The target was a YraN family protein from Phycisphaerae.

Target sequence: MRFRIGRYEADRLERRANGQLCLVEVRYRSTMKMALRSVSPKKQRRLSKMARLVAQHSGKPVIVEVEAVGRDGFHRHELGIVHPPRDA

Starting binder sequence: QSMTKKEFKRLIRKMVKSLEAGVKLTAVEIQDFFRNLFQFLSSAIKDKSLSPKERKRYKKLYNSLFDFVSDTIPDNPKALKNFLKKNFLNQ

All structures and binding effects described here were computed, and none was measured.

## Step 1: Q31S

For binding to the target, Q31S was predicted to be neutral. In the binder's second helix, Gln31 had hydrogen-bonded to the target's Arg12 and Ala10 backbone. The shorter serine lost the backbone bond but kept the Arg12 interaction, which may have sufficed. The starting sequence remained the working design.

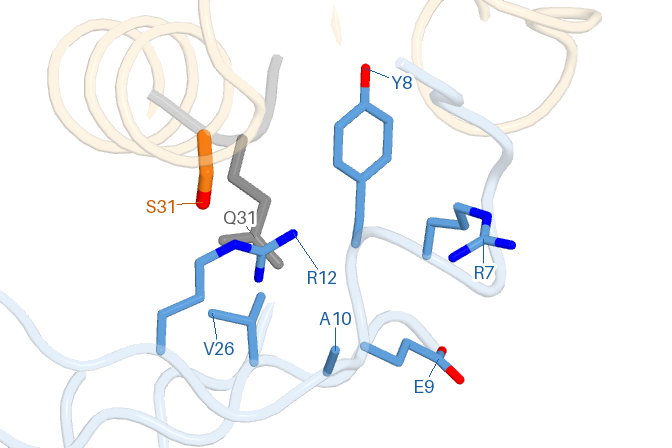
Q31S near target Tyr8, Ala10 and Arg12, with the old side chain gray, the new one orange and target residues blue. Only one of the repeated predictions is pictured each time, with dashes for its possible hydrogen bonds; only those that persist from model to model count as bonds in the text.

## Step 2: Y62N and F66Y

Upon substitution with Y62N and F66Y, the complex was predicted to form less readily. In the third helix, Tyr62 had hydrogen-bonded to the backbone of target Gly70 and Gly73, while Phe66 lay against target Arg29, Val69, Gly70 and Arg71. The variant could not be placed reliably and was dropped. Asparagine's shorter reach or the added hydroxyl at position 66 could have been responsible.

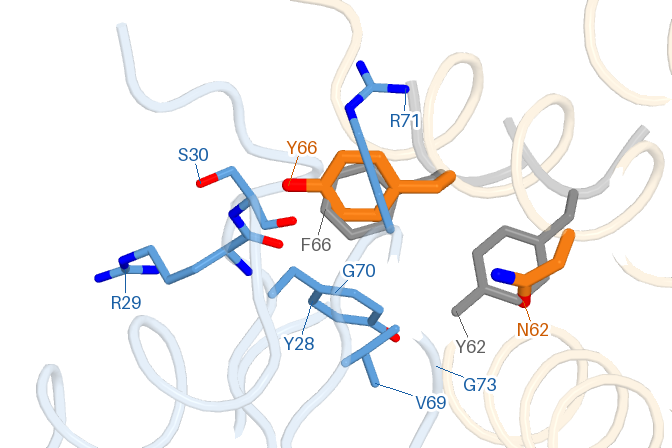
Y62N and F66Y near target Arg29, Val69, Gly70, Arg71 and Gly73.

## Step 3: L25F and F66L

Calculations indicated that L25F with F66L was neutral toward complex formation. The binder's Leu25, in a loop, had bonded to target Arg7 through its backbone, which need not depend on the side chain, and leucine kept position 66 hydrophobic. With no reliable pose, however, neither contact could be confirmed. The pair was not retained.

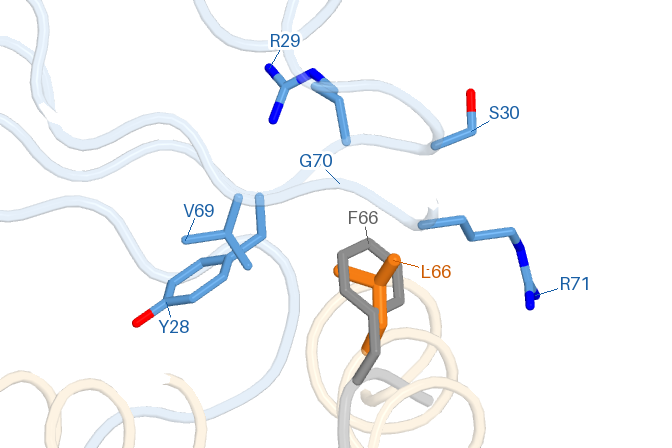
F66L near target Arg29, Val69, Gly70 and Arg71.

## Step 4: T26S and Q39L

The T26S/Q39L variant was predicted to bind about as well as the working design. The binder's loop residue Thr26 had made no lasting contact, and Gln39 in the second helix had rested on target Phe74. Leucine could plausibly do likewise, but the variant's placement was uncertain, and it was set aside.

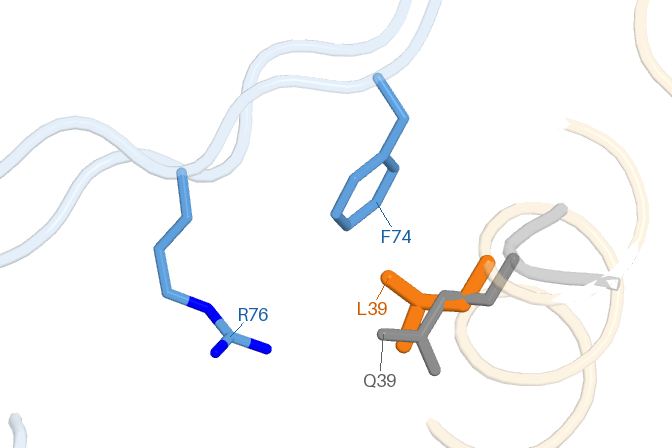
Q39L near target Phe74 and Arg76.

## Step 5: N63H and D75A

N63H with D75A improved predicted binding. In the third helix, Asn63 had only grazed target Arg71, whereas the histidine ring lay against it. Loop residue Asp75 gave up its salt bridge to target Arg7, and alanine made no steady contact in its place.

Elsewhere, the binder's Ser42 met target Phe74 as Arg35 left it, its Val69 moved from target Tyr28 to Ile5, and its Lys59 lost a bond to the target's Arg71 backbone. The added histidine packing may have helped, but neither substitution was tested alone. Both entered the working design.

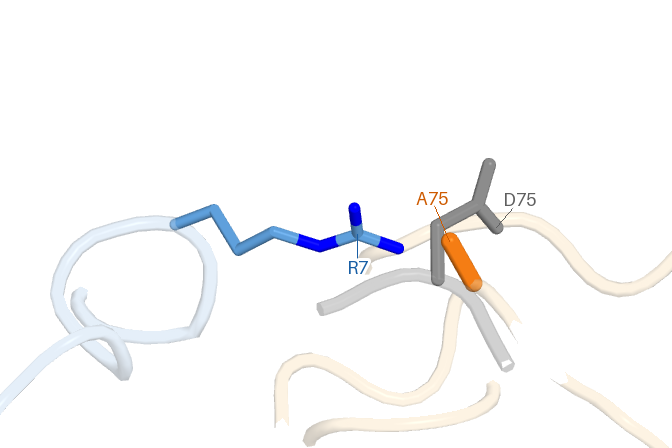
D75A near target Arg7, with the old binder laid onto the new pose.

## Step 6: R35M

For binding to the target, R35M was predicted to be beneficial. Arg35, in the second helix, had formed salt bridges with target Glu14 and Glu67 but sat close to the positively charged Arg76. Methionine instead nestled among target Arg12, Val26, Tyr28, Glu67, Val69 and Phe74.

The binder's Gln31 also reached target Val26, and its Val69 returned from target Ile5 to Tyr28, although its Asp32 now lay near the like-charged target Glu14. Filling a largely nonpolar patch and removing the Arg76 repulsion apparently outweighed the lost salt bridges. R35M was carried forward.

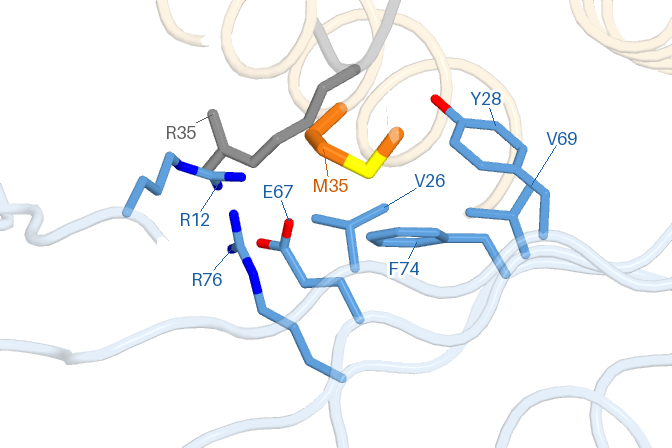
R35M among target Val26, Tyr28, Glu67, Val69, Phe74 and Arg76.

## Step 7: Q31S

Upon Q31S substitution in this background, the complex was predicted to form less readily. The binder's Gln31 now hydrogen-bonded to target Arg12 and the backbone of Tyr8 and Ala10, and also touched Val26. Serine merely rested against Tyr8. Glutamine had more to lose than in step 1, which may explain the different result, and it was kept.

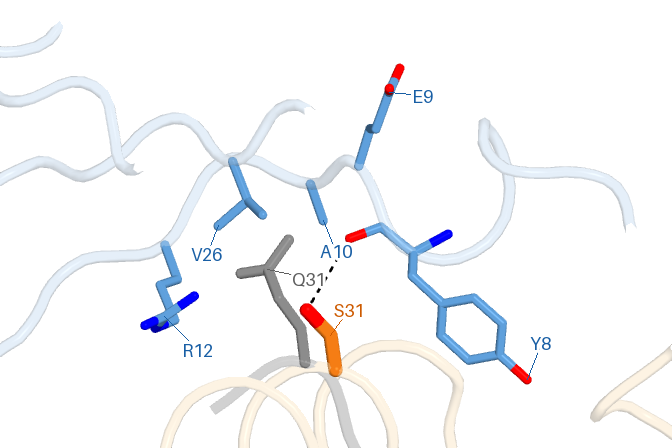
Q31S near target Tyr8, Ala10, Arg12 and Val26.

## Step 8: Y62E and A75S

Calculations indicated that Y62E with A75S strongly disfavored complex formation. The binder's Tyr62 had bonded to the backbone of target Gly70, Gly73 and Phe74 while lying against Arg71, Gly73 and Phe74, and its Ala75 had come to touch target Phe3. No dependable pose emerged. Glutamate lacks both the ring and the hydroxyl donor, making it the likelier cause. Neither substitution was kept.

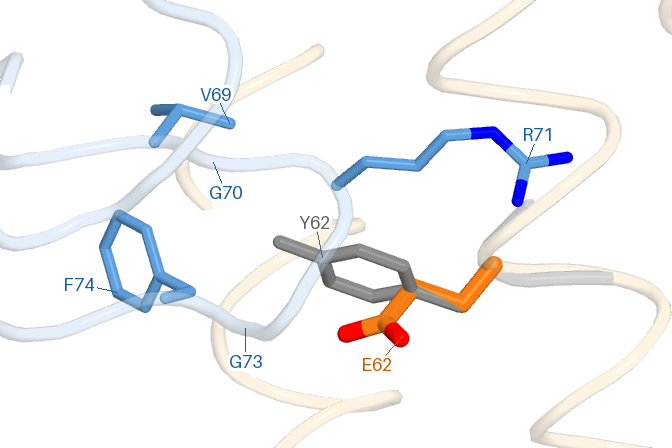
Y62E near target Gly70, Arg71, Gly73 and Phe74, with the variant laid onto the earlier design's pose.

## Step 9: M35R and P74L

The M35R/P74L variant was predicted to bind worse and was discarded. Arginine regained its salt bridges to target Glu14 and Glu67, but forfeited methionine's packing and faced the positive Arg12 and Arg76. In the binder's loop, leucine only brushed target Tyr8, where Pro74 had made no steady contact. The result was consistent with step 6, although P74L may have contributed.

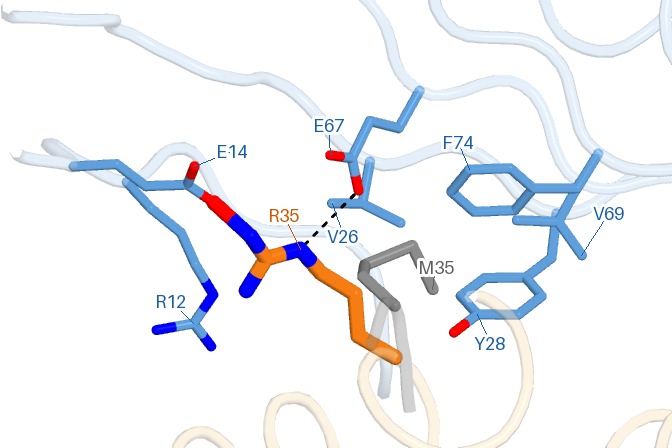
M35R among target Arg12, Glu14, Val26, Tyr28, Glu67 and Phe74.

## Step 10: P74T and N76Y

P74T with N76Y greatly weakened predicted binding. In the binder's loop, Pro74 had no stable partner and Asn76 only skimmed target Met1 and Phe3. Neither replacement engaged the target, and the contacts did not explain so large a decline. The working design was unchanged.

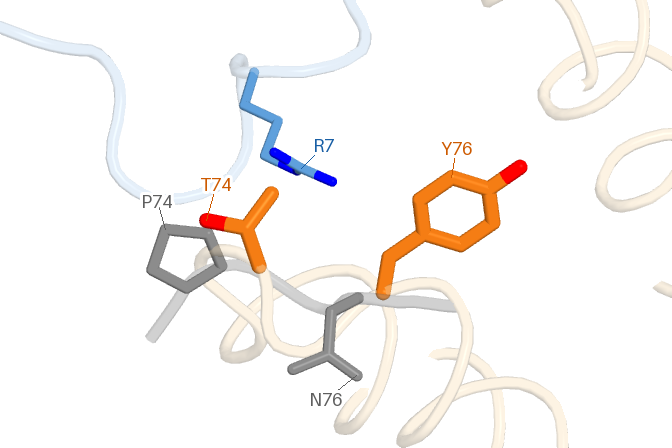
P74T and N76Y with target Arg7, the old binder laid onto the new pose.

## Step 11: Q31E and P74L

For binding to the target, Q31E with P74L was predicted to be detrimental. Glu31 formed a salt bridge with target Arg12 and still touched Val26, but lost the bonds to the Tyr8 and Ala10 backbone. The binder's Val28 also left Arg12, and its Leu74 made only glancing contact with target Phe3. Glutamate cannot donate hydrogen bonds as glutamine does, which may have mattered, though its effect was not isolated. The pair was dropped.

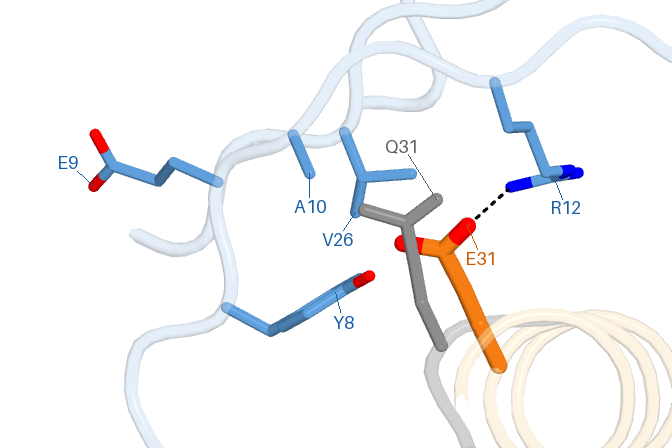
Q31E near target Tyr8, Ala10, Arg12 and Val26.

## Step 12: F38S and Q39I

Upon substitution with F38S and Q39I, the complex was predicted to form far less readily. In the second helix, Phe38 had covered target Tyr28, Val69 and Phe74, while Gln39 touched Phe74 and hydrogen-bonded to Arg76. The variant had no trustworthy pose and was not kept. Serine probably left the hydrophobic patch uncovered, and isoleucine's side chain could not supply the hydrogen bond.

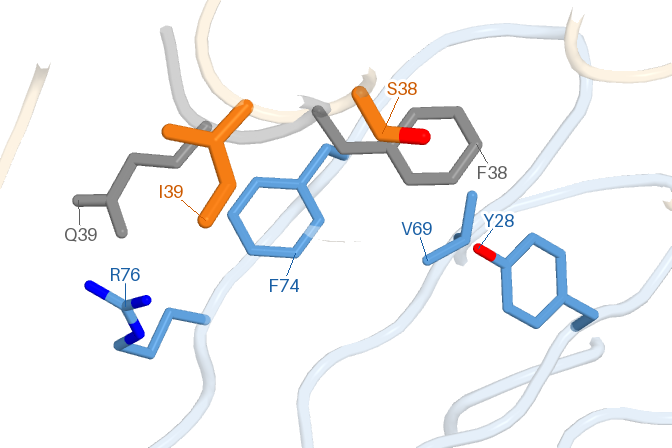
F38S and Q39I near target Tyr28, Val69, Phe74 and Arg76.

## Step 13: M35L and F66W

Calculations indicated that M35L with F66W disfavored complex formation. Of methionine's target partners, Leu35 retained only Val26. Trp66 kept phenylalanine's contacts and added target Tyr28 and Arg29, but the binder's Val28 and Gln31 lost their interactions with target Arg12, and its Phe38 left target Phe74. Branched leucine may have lacked methionine's reach, or tryptophan may have displaced its neighbors. Neither was adopted.

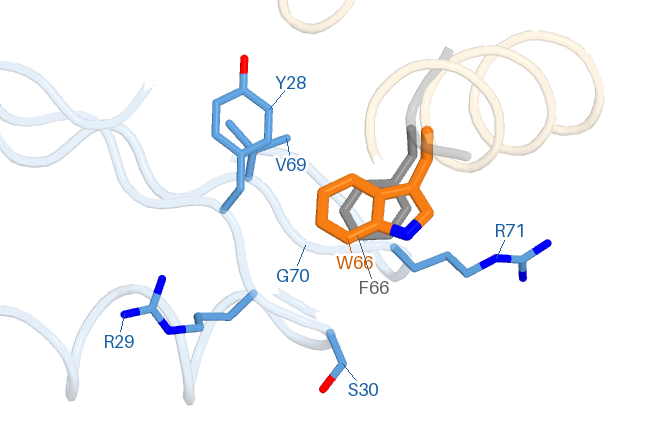
F66W near target Tyr28, Arg29, Val69, Gly70 and Arg71.

## Step 14: F38N and A75L

The F38N/A75L variant was predicted to bind much worse and was discarded. Asn38 hydrogen-bonded to target Tyr28 and still touched Phe74, but no longer covered Val69, and Leu75 lost alanine's contact with target Phe3. The binder's Phe66 reached Tyr28, yet its Val28 and Gln31 lost interactions with target Arg12, and its Tyr62 lost the bond to the target's Phe74 backbone. As in step 12, a polar residue appeared to be a poor replacement for the ring at position 38.

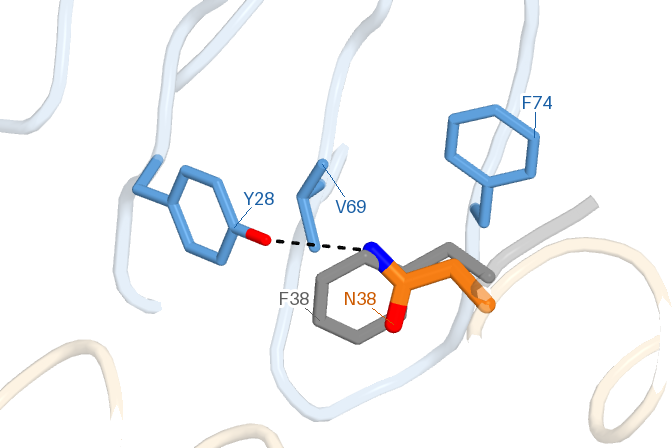
F38N near target Tyr28, Val69 and Phe74.

## Step 15: A27G and Y62W

A27G with Y62W greatly weakened predicted binding, and no reliable pose was found. The binder's Ala27 had only lightly touched target Arg7, though glycine could have destabilized the second helix. Tryptophan preserved an aromatic ring at position 62, but was bulkier and lacked the hydroxyl suited to the target's backbone around Gly73. Both original residues were kept.

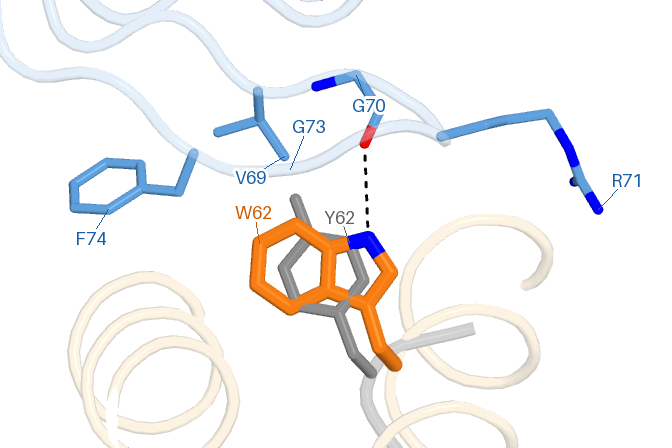
Y62W near target Gly70, Arg71, Gly73 and Phe74.

## Step 16: Q31W

For binding to the target, Q31W was predicted to be detrimental. Tryptophan lay against target Val26 and Tyr28 but made none of glutamine's hydrogen bonds, and the binder shifted. Its Phe66 and Ser70 gained interactions with target Tyr28, while its Met35 lost that contact and its Val28 left target Arg12. The extra bulk evidently did not make up for the lost polar anchor, so Gln31 stayed.

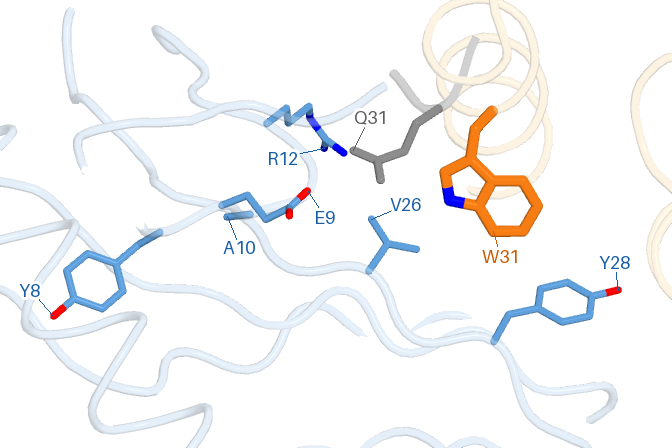
Q31W near target Tyr8, Ala10, Arg12, Val26 and Tyr28.

## Step 17: Y62S and P74N

Upon substitution with Y62S and P74N, the complex was predicted to form far less readily, and its geometry was uncertain. Serine kept a hydroxyl at position 62 but was probably too short to reach the target's backbone or lie against Arg71 and Phe74. The binder's Pro74 had no steady contact to lose, although replacing it could have altered the loop. The pair was not retained.

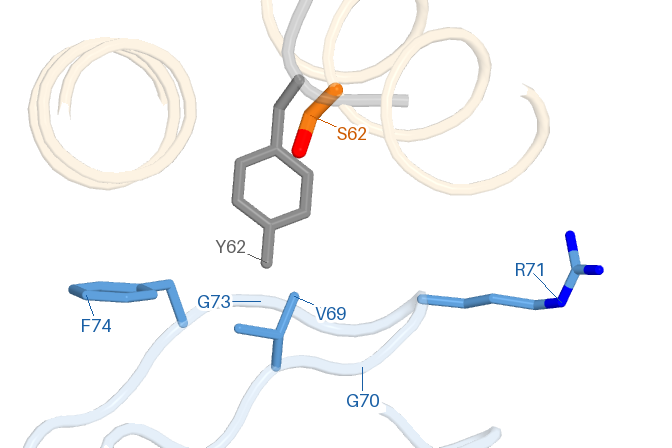
Y62S near target Gly70, Arg71, Gly73 and Phe74.

## Step 18: D32I and S43E

Calculations indicated that D32I with S43E strongly favored complex formation. In the second helix, Asp32 had formed a salt bridge with target Arg12 but sat beside the negatively charged Glu14. Isoleucine rested against both, and the pose shifted. Neither serine nor glutamate at binder position 43 made a steady contact. Exchanging repulsion for packing was therefore the likelier explanation, although D32I was not tested alone. Both substitutions were adopted.

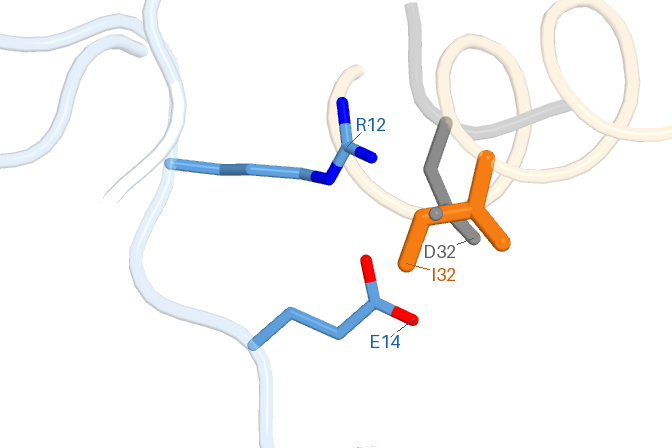
D32I near target Arg12 and Glu14.

## The final design

The best design came from step 18 and carried D32I, R35M, S43E, N63H and D75A. It was predicted to bind far better than the starting sequence, with a confidently modelled interface.

Final binder sequence: QSMTKKEFKRLIRKMVKSLEAGVKLTAVEIQIFFMNLFQFLSEAIKDKSLSPKERKRYKKLYHSLFDFVSDTIPANPKALKNFLKKNFLNQ

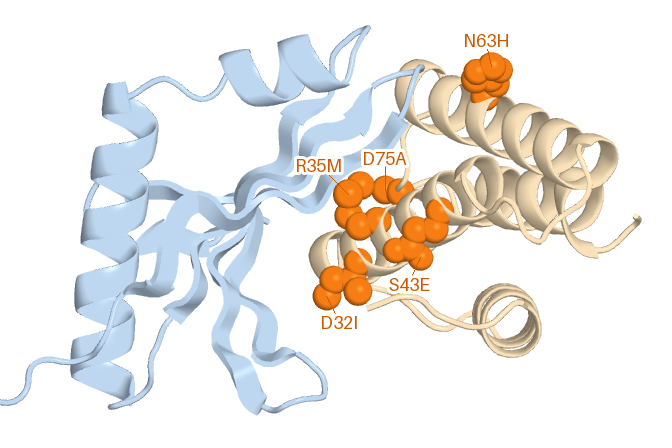
The final complex, with the target pale blue, the binder pale orange and the side chains that differ from the start as orange spheres.

## What the predictions favor

The predictions favored a binder that covered the target's strands with its second helix and held the Arg71 loop with its third. On the second helix, flexible Met35 and aromatic Phe38 together covered the patch around target Val26, Tyr28, Val69 and Phe74. Nonpolar Val28 and Ile32 lay against target Arg12, while the amides of Gln31 and Gln39 hydrogen-bonded to target Arg12 and Arg76, respectively. Serine, glutamate and tryptophan variants at position 31 all fared worse once Met35 was present.

On the third helix, tyrosine was favored at position 62, probably because it combined a ring with a hydroxyl that reached the target's backbone. Every variant replacing it fared worse, though each carried a second substitution. The binder's His63, Phe66 and Asp67 surrounded target Arg71 with packing, a backbone hydrogen bond and a salt bridge, and its Val69 supplied nonpolar contact with target Tyr28.

The predictions argued against charged side chains at binder positions 32 and 35, where each salt bridge came with a like charge nearby. They also argued against small polar residues at position 38 and bulk at position 31. Variants replacing the binder's Pro74 consistently fared worse too, but always alongside another change, and its contacts gave no reason why.